# A nanobody against a DUF2442 domain-containing protein

The target is a DUF2442 domain-containing protein from Spirochaetales, possibly a single domain of it.

Target sequence: MYIKDGICYAGELVPEIEVSSIKILDDGMLLVEFSTGETRLFDVTSLLGKGSAFAPLAKEENRLTAKVTHGFVSWLDGEIDIAPETLYAESFKYSKEDYA

The binder is a 126-residue nanobody, numbered sequentially rather than by an antibody scheme.

Starting sequence: QVQLVESGGALVQPGGSLRLSCAASGFTSRIIIMRWYRQAPGKEREWVAAIFIPNGSTTYEDSVKGRFTISRDDARNTVYLQMNSLKPEDTAVYYCAAKSISILGDSGEIRIKKHWGQGTQVTVSS

Structure prediction before any mutation:
């Protein structure tokens, strides 16, 4: 459902962003696939500045526990997680054009 | 190759301020993140601040939040660390680091490279 020019149209709802899959890369990086079809890069150590709850992610062994659970990325069996929308906003895209 | 040169380290009194600079040169178009780290005597190197090049987003380690500011001069490929309200525990060698990516065209394999400067000494002492 969306509104255009004050008229409500029947249409596809804007779905919440979800994480479809991740791949753990070197040096704290994740390759993240989102429900939007986009694949983006994220540096897990960027979370260290978001609050003390993320402090355990300073250790590589804890970063290696990353997994997708119900569309969220979590660490340490769910003790630490991040909203997919926040993950998307803090990630950046890359393309083959950047790699020649 | 990417080269990083830090400058601005000095001896300063508690409560003082310093601004560190990190000038990047070489093949800088693949740099995605620039960071400051520090290493105090007898301690492991620790993360301090980061700036994400594509969107300009910044993050800070808790103990420096509100006192340190990382920024970038896009025109000069230079990253700064403004350090205010300095404390003796901020004494360390400060290192600039850059993270770059490349993707191998044939395989699609993502390669992550880290680049380090030589460091600049900051000493906070009365």
């Amino acid at each position: 459902m969306y509104i255009k020019d004050g008229i409500c149209y029947a249409g596809e709802l804007v779905p919440e962003i979800e994480v479809s899959s991740i791949k753990i890369l070197d040096d704290g990086m994740l390759l993240v696939e989102f429900s939007t079809g986009e694949t983006r890069l994220f540096d897990v150590t960027s979370l260290l500045g978001k609050g003390s709850a993320f402090a355990p992610l300073a250790k590589e062994e804890n970063r290696l526990t990353a997994k997708v659970t119900h569309g969220f990325v979590s660490w340490l069996d769910g003790e630490i997680d991040i909203a997919p929308e926040t993950l998307y906003a803090e990630s950046f895209k890359y393309s083959k054009e950047d790699y020649a | 190759q990417v080269q990083l040169v830090e400058s601005g380290g000095a001896l300063v009194q508690p409560g003082g301020s310093l601004r560190l600079s990190c000038a990047a040169s070489g093949f800088t178009s693949r740099i995605i993140i620039m960071r400051w780290y520090r290493q105090a005597p007898g301690k492991e190197r620790e993360w301090v601040a980061a700036i994400f090049i594509p969107n300009g987003s910044t993050t800070y380690e808790d103990s420096v939040k509100g006192r340190f500011t990382i920024s970038r001069d896009d025109a000069r490929n230079t990253v700064y660390l403004q350090m205010n309200s300095l404390k003796p525990e901020d004494t360390a060698v400060y290192y600039c680091a850059a993270k770059s990516i490349s993707i191998l065209g044939d395989s699609g394999e993502i390669r992550i490279k880290k680049h380090w400067g030589q460091g600049t000494q900051v000493t906070v002492s009365s």

The site on the target combines acidic residues (D26, D27, D43) with hydrophobic strand residues (L25, M29, L31, L41), a helical stretch around T45, and C-terminal aromatics (F92, Y94, Y99). The nanobody meets it with all three CDRs and some framework. All structures and outcomes here are computed, not measured. Each step mutates the running best, initially the starting design.

1. Pairing I32->F in CDR1 with S102->D in CDR3 is predicted to loosen binding. Beforehand, I32 rests on target F92, and S102 only grazes target Y99. The variant cannot be placed confidently, so contacts offer no explanation and neither mutation can be blamed alone. Both are dropped.

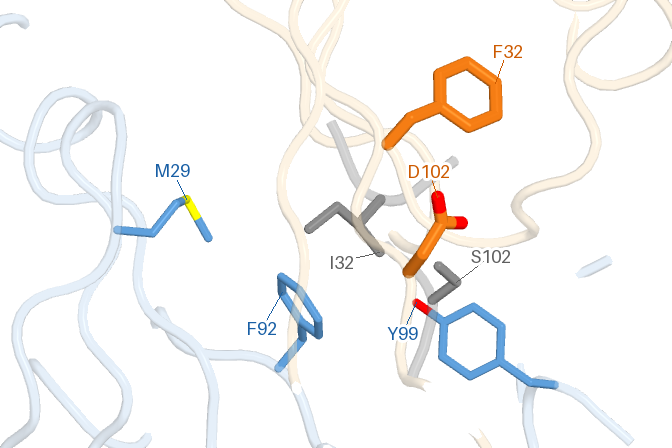
I32->F and S102->D with target M29, F92 and Y99; in close-ups, old side chains are gray, new ones orange and target residues blue. Each close-up shows one of several predicted models, with close polar atoms joined by dashes; the text counts only contacts that most of the models share.

2. With F52->I in CDR2, the nanobody is predicted to bind about as well as the running best. The phenylalanine lies against target D43 and F92, whereas isoleucine reaches only F92. Framework K65 also loses its hydrogen bond to the backbone of target G49. These losses appear cheap in this background, but there is no gain, so F52 stays.

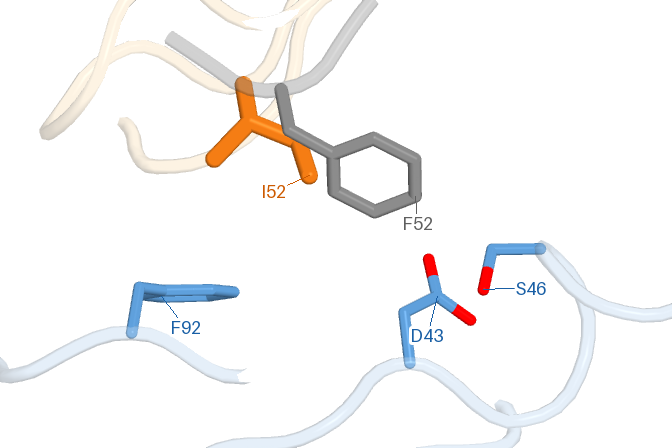
F52->I with target D43, S46 and F92.

3. Modeled next is R30->F in CDR1, which appears to leave binding about the same. The ring preserves arginine's contact with target Y99 but cannot make its hydrogen bond to the backbone of target A100. Binder I101 picks up target F92, perhaps compensating, while binder F52 and K65 let go of target D43 and G49, respectively. R30 is retained.

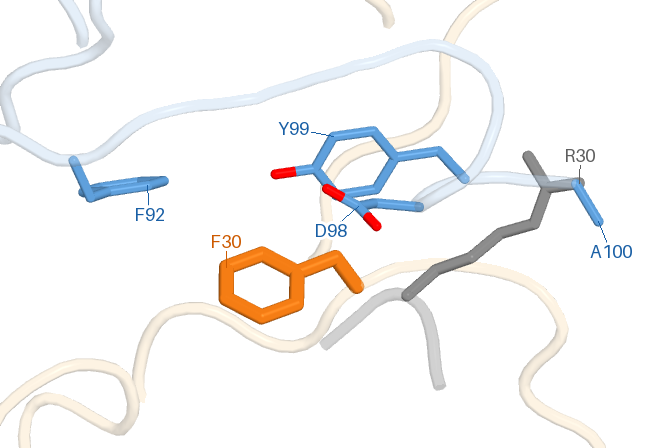
R30->F with target F92, D98, Y99 and A100.

4. If I32->L and F52->W are made together, binding is expected to be comparable. Position 32 trades target F92 for Y99, and tryptophan covers target D43 and F92 as phenylalanine does. The bond from binder K65 to target G49 is lost. The larger ring finds no new partner, and the pair is not kept.

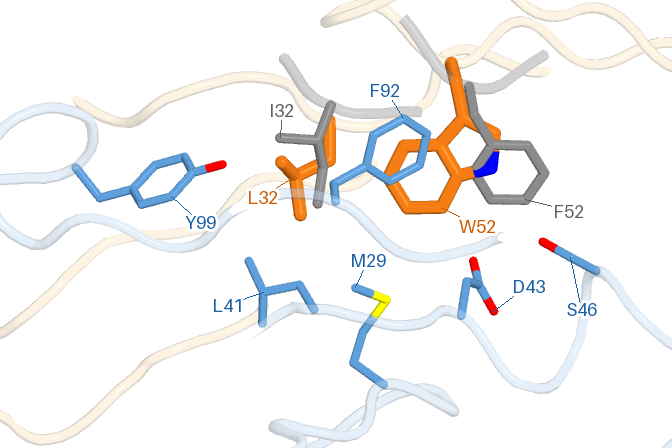
F52->W and I32->L with target M29, L41, D43, S46, F92 and Y99.

5. In CDR3, I101->D is predicted to weaken binding. The isoleucine nestles against target L41 and Y99, and the variant has no reliable placement. A plausible reason is that a carboxylate gives up its water at considerable cost among such nonpolar neighbors. I101 stays.

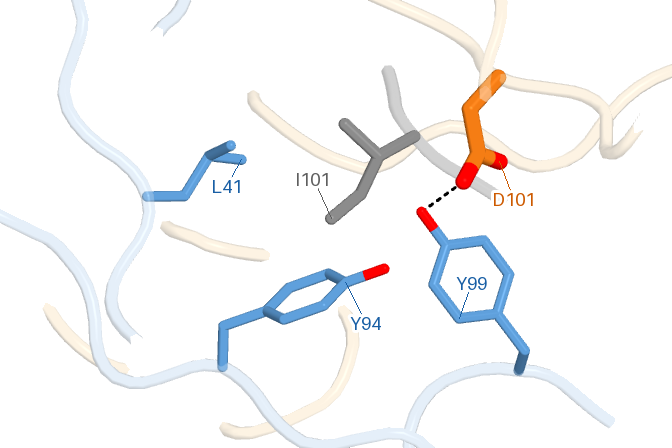
I101->D with target L41, Y94 and Y99.

6. The L104->P variant shows essentially unchanged predicted binding. Neither residue makes a lasting contact with the target, and this part of CDR3 seems to tolerate proline's restricted backbone without profiting from it. The starting design remains the running best.

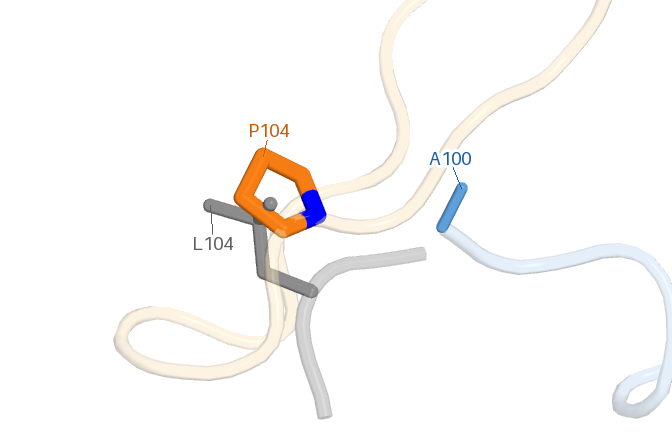
L104->P with target A100.

7. Combining P54->I in CDR2 with I101->V in CDR3 gives predicted binding hard to distinguish from the running best. Position 54 still touches target F92, and valine still reaches target L41 and Y99, although binder F52 and K65 lose target D43 and G49, respectively. Together with step 5, this suggests that position 101 needs hydrophobicity more than an exact size. Neither mutation is kept.

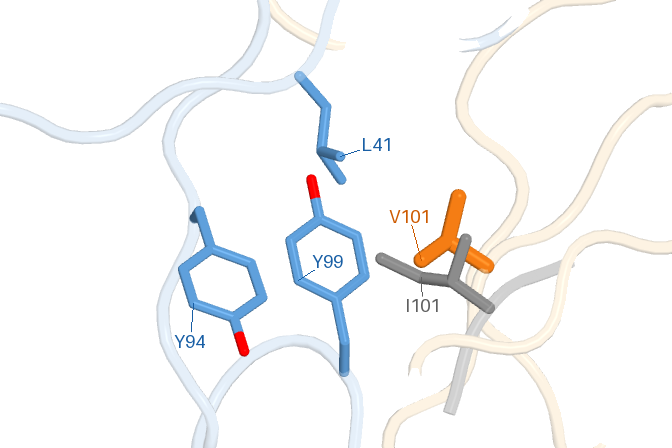
I101->V with target L41, Y94 and Y99.

8. With I112->V in CDR3, the nanobody is predicted to bind more tightly. Valine, one carbon smaller, holds on to target M29 and adds target D26. Elsewhere, binder R30 forms a salt bridge with target D98, and binder T59 meets target K50. Target D43 loses its salt bridge to binder R35 and its contact with binder F52. Such scattered changes suggest that the smaller side chain lets the whole nanobody settle differently. V112 is carried forward.

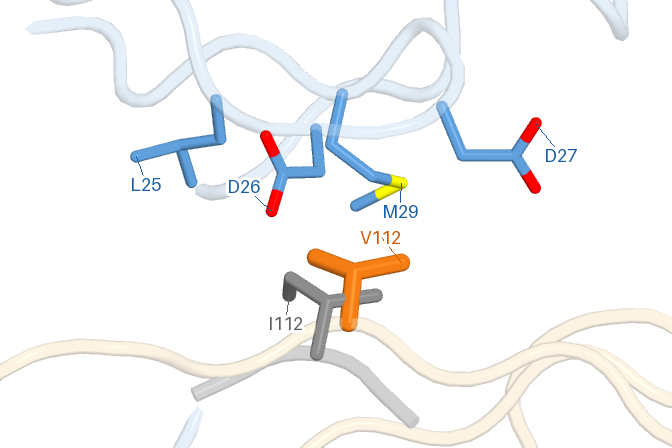
I112->V with target L25, D26, D27 and M29.

9. The mutation modeled here is I33->Y in CDR1, and it appears to impair binding. Tyrosine lies against target D43 as isoleucine does, but binder P54 comes away from target F92 and binder T59 from target K50. The bulkier ring may not fit these surroundings without displacing its neighbors. The running best is unchanged.

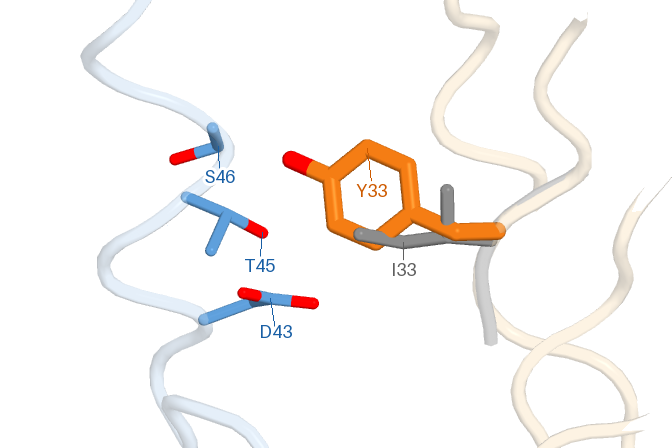
I33->Y with target D43, T45 and S46.

10. If R35->L in CDR1 and S107->D in CDR3 are made, binding is expected to be better. R35 hydrogen-bonds to the side chain and backbone of target T45, which leucine merely brushes. In exchange, binder W47 and F52 close onto target T45, and F52 regains target D43. Binder R30, I32 and T59 lose their respective contacts with target D98, F92 and K50. Position 107 has no persistent target contact either way. Removing the long arginine may allow a closer approach, though the two mutations are not tested separately. Both are carried forward.

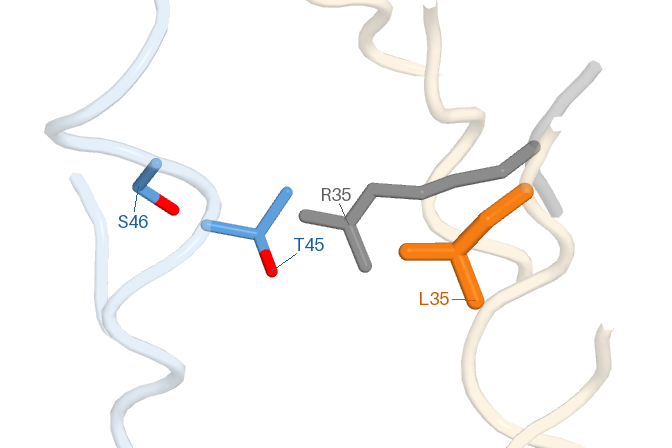
R35->L with target T45 and S46.

11. The CDR1 pair I32->L and I33->R is predicted to weaken binding greatly. Position 32 shifts from target Y99 to M29 and F92, while position 33 swaps its packing against target T45 for a salt bridge with target D43. Binder K99 gains target M29, but binder W47 and F52 both lose target T45, and F52 loses target D43. Since I32->L is tolerated in step 4, arginine is the likelier cause, though that background differs. A new salt bridge evidently guarantees no gain, and the pair is dropped.

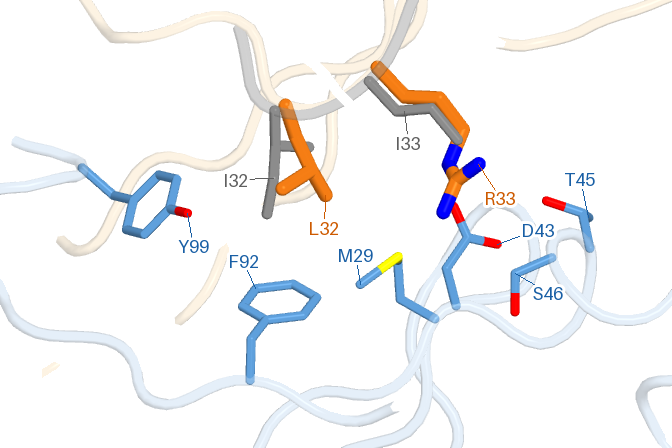
I32->L and I33->R with target M29, D43, T45, S46, F92 and Y99.

12. The K99->N variant shows sharply reduced predicted binding. This CDR3 lysine forms salt bridges with target D27 and D43, lies against both, and hydrogen-bonds to the D27 backbone. Asparagine still hydrogen-bonds to both aspartates but cannot offset their charge, which is probably the main cost. Binder T59 and I103 also lose target T45 and Y94, respectively. K99 stays.

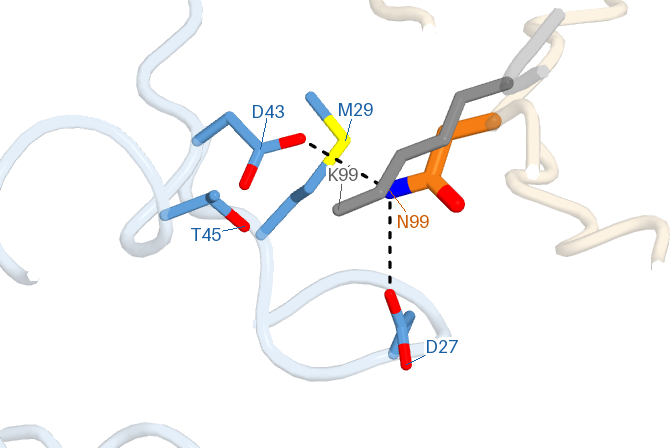
K99->N with target D27, M29, D43 and T45.

13. V112->K is predicted to bind far more loosely than the running best. The valine here sits against target L25, D26 and M29, and the lysine variant yields no trustworthy arrangement. Despite the acids nearby, this spot seems to suit a compact nonpolar group much more than a long, charged one. V112 is retained.

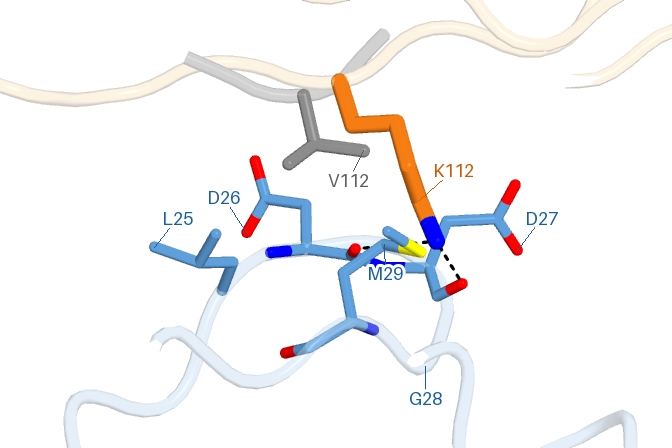
V112->K with target L25, D26, D27, G28 and M29.

14. With I33->Y made on the current running best, the nanobody is predicted to bind more tightly. Isoleucine now touches only target T45, whereas tyrosine spans target D43 and T45. Binder W47 and F52 give up target T45, and F52 also gives up target D43, so the ring seems to take over that patch. The same mutation is unfavorable in step 9, and the backgrounds differ only by R35->L and S107->D. Most plausibly, losing the nearby arginine makes room for it. Y33 is carried forward.

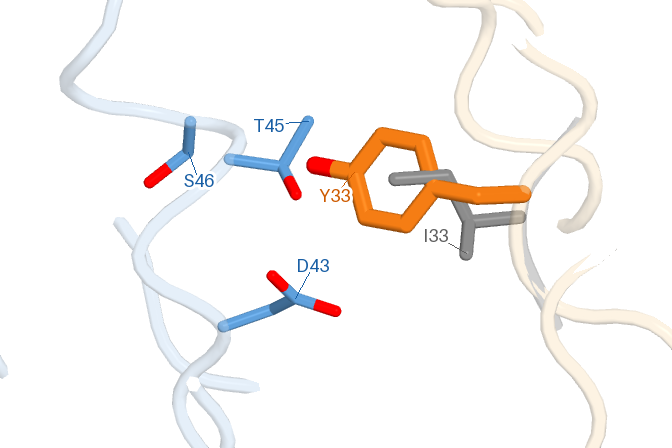
I33->Y with target D43, T45 and S46.

15. F52->I is modeled again, and it appears to impair binding severely. Either side chain touches target F92, which binder I32 now also reaches. However, binder Y33 loses target T45 and framework W47 loses target L48. Since the same mutation is neutral in step 2, the phenylalanine may matter here by bracing the remodeled surface around binder Y33. F52 stays.

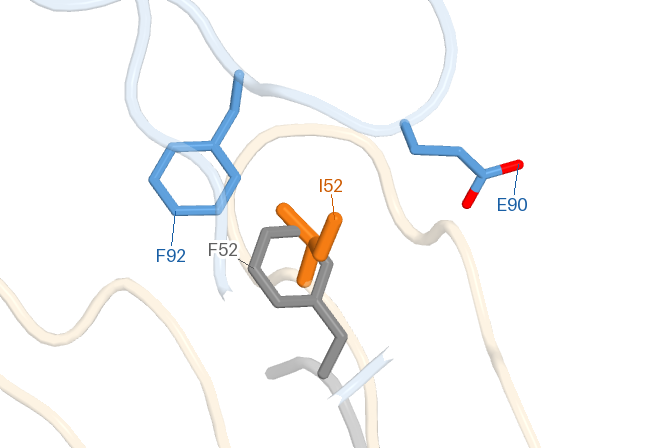
F52->I with target E90 and F92.

16. If K99->H is made, binding is expected to be far poorer. The lysine bridges target D27 and D43, and the variant cannot be positioned with confidence. Histidine is shorter and mostly uncharged at neutral pH, so, like asparagine, it probably lacks the charge and reach these aspartates call for. K99 is retained.

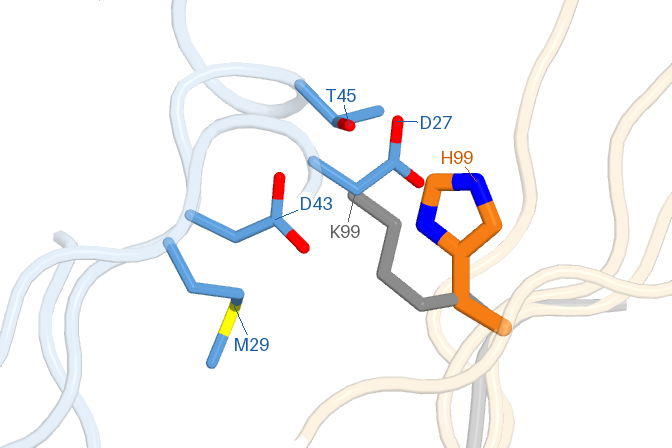
K99->H, laid onto the earlier design's pose, with target D27, M29, D43 and T45.

The overall best is the design from step 14, carrying I33->Y, R35->L, S107->D and I112->V. It is predicted to bind far better than the start, with a confidently modeled interface.

Final sequence: QVQLVESGGALVQPGGSLRLSCAASGFTSRIIYMLWYRQAPGKEREWVAAIFIPNGSTTYEDSVKGRFTISRDDARNTVYLQMNSLKPEDTAVYYCAAKSISILGDDGEIRVKKHWGQGTQVTVSS

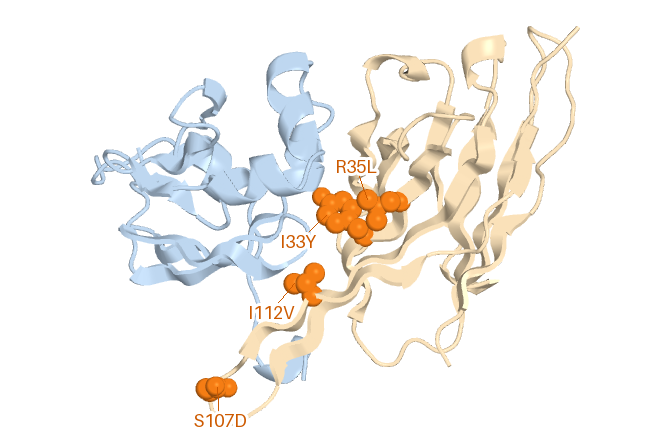
The final complex, with the target pale blue, the binder pale orange and side chains that differ from the start as orange spheres.

Against this target, the predictions favor precisely placed positive charge surrounded by hydrophobic packing. Binder K99 bridges target D27 and D43, with binder K114 also pairing with D27. Compact aliphatic residues in CDR3 cover the nonpolar surface: I101 against target M29, F92 and Y99; I103 against target Y94, K96 and Y99; I110 against target L25, L31 and Y94; and V112 against target D26 and M29. Binder R30 and I32 also flank target Y99, and framework E44, W47 and K65 extend the interface to target K59, L48 and G49.

Over target D43 and T45, the predictions favor tyrosine at binder position 33, provided L35 and D107 are present and F52 keeps its ring beside target F92. They disfavor asparagine or histidine at binder position 99, aspartate at 101 and lysine at 112, as well as the pairs F32 with D102 and L32 with R33. Preferences at positions 33 and 52 depend on the rest of the binder, so they are worth revisiting whenever a neighbor changes.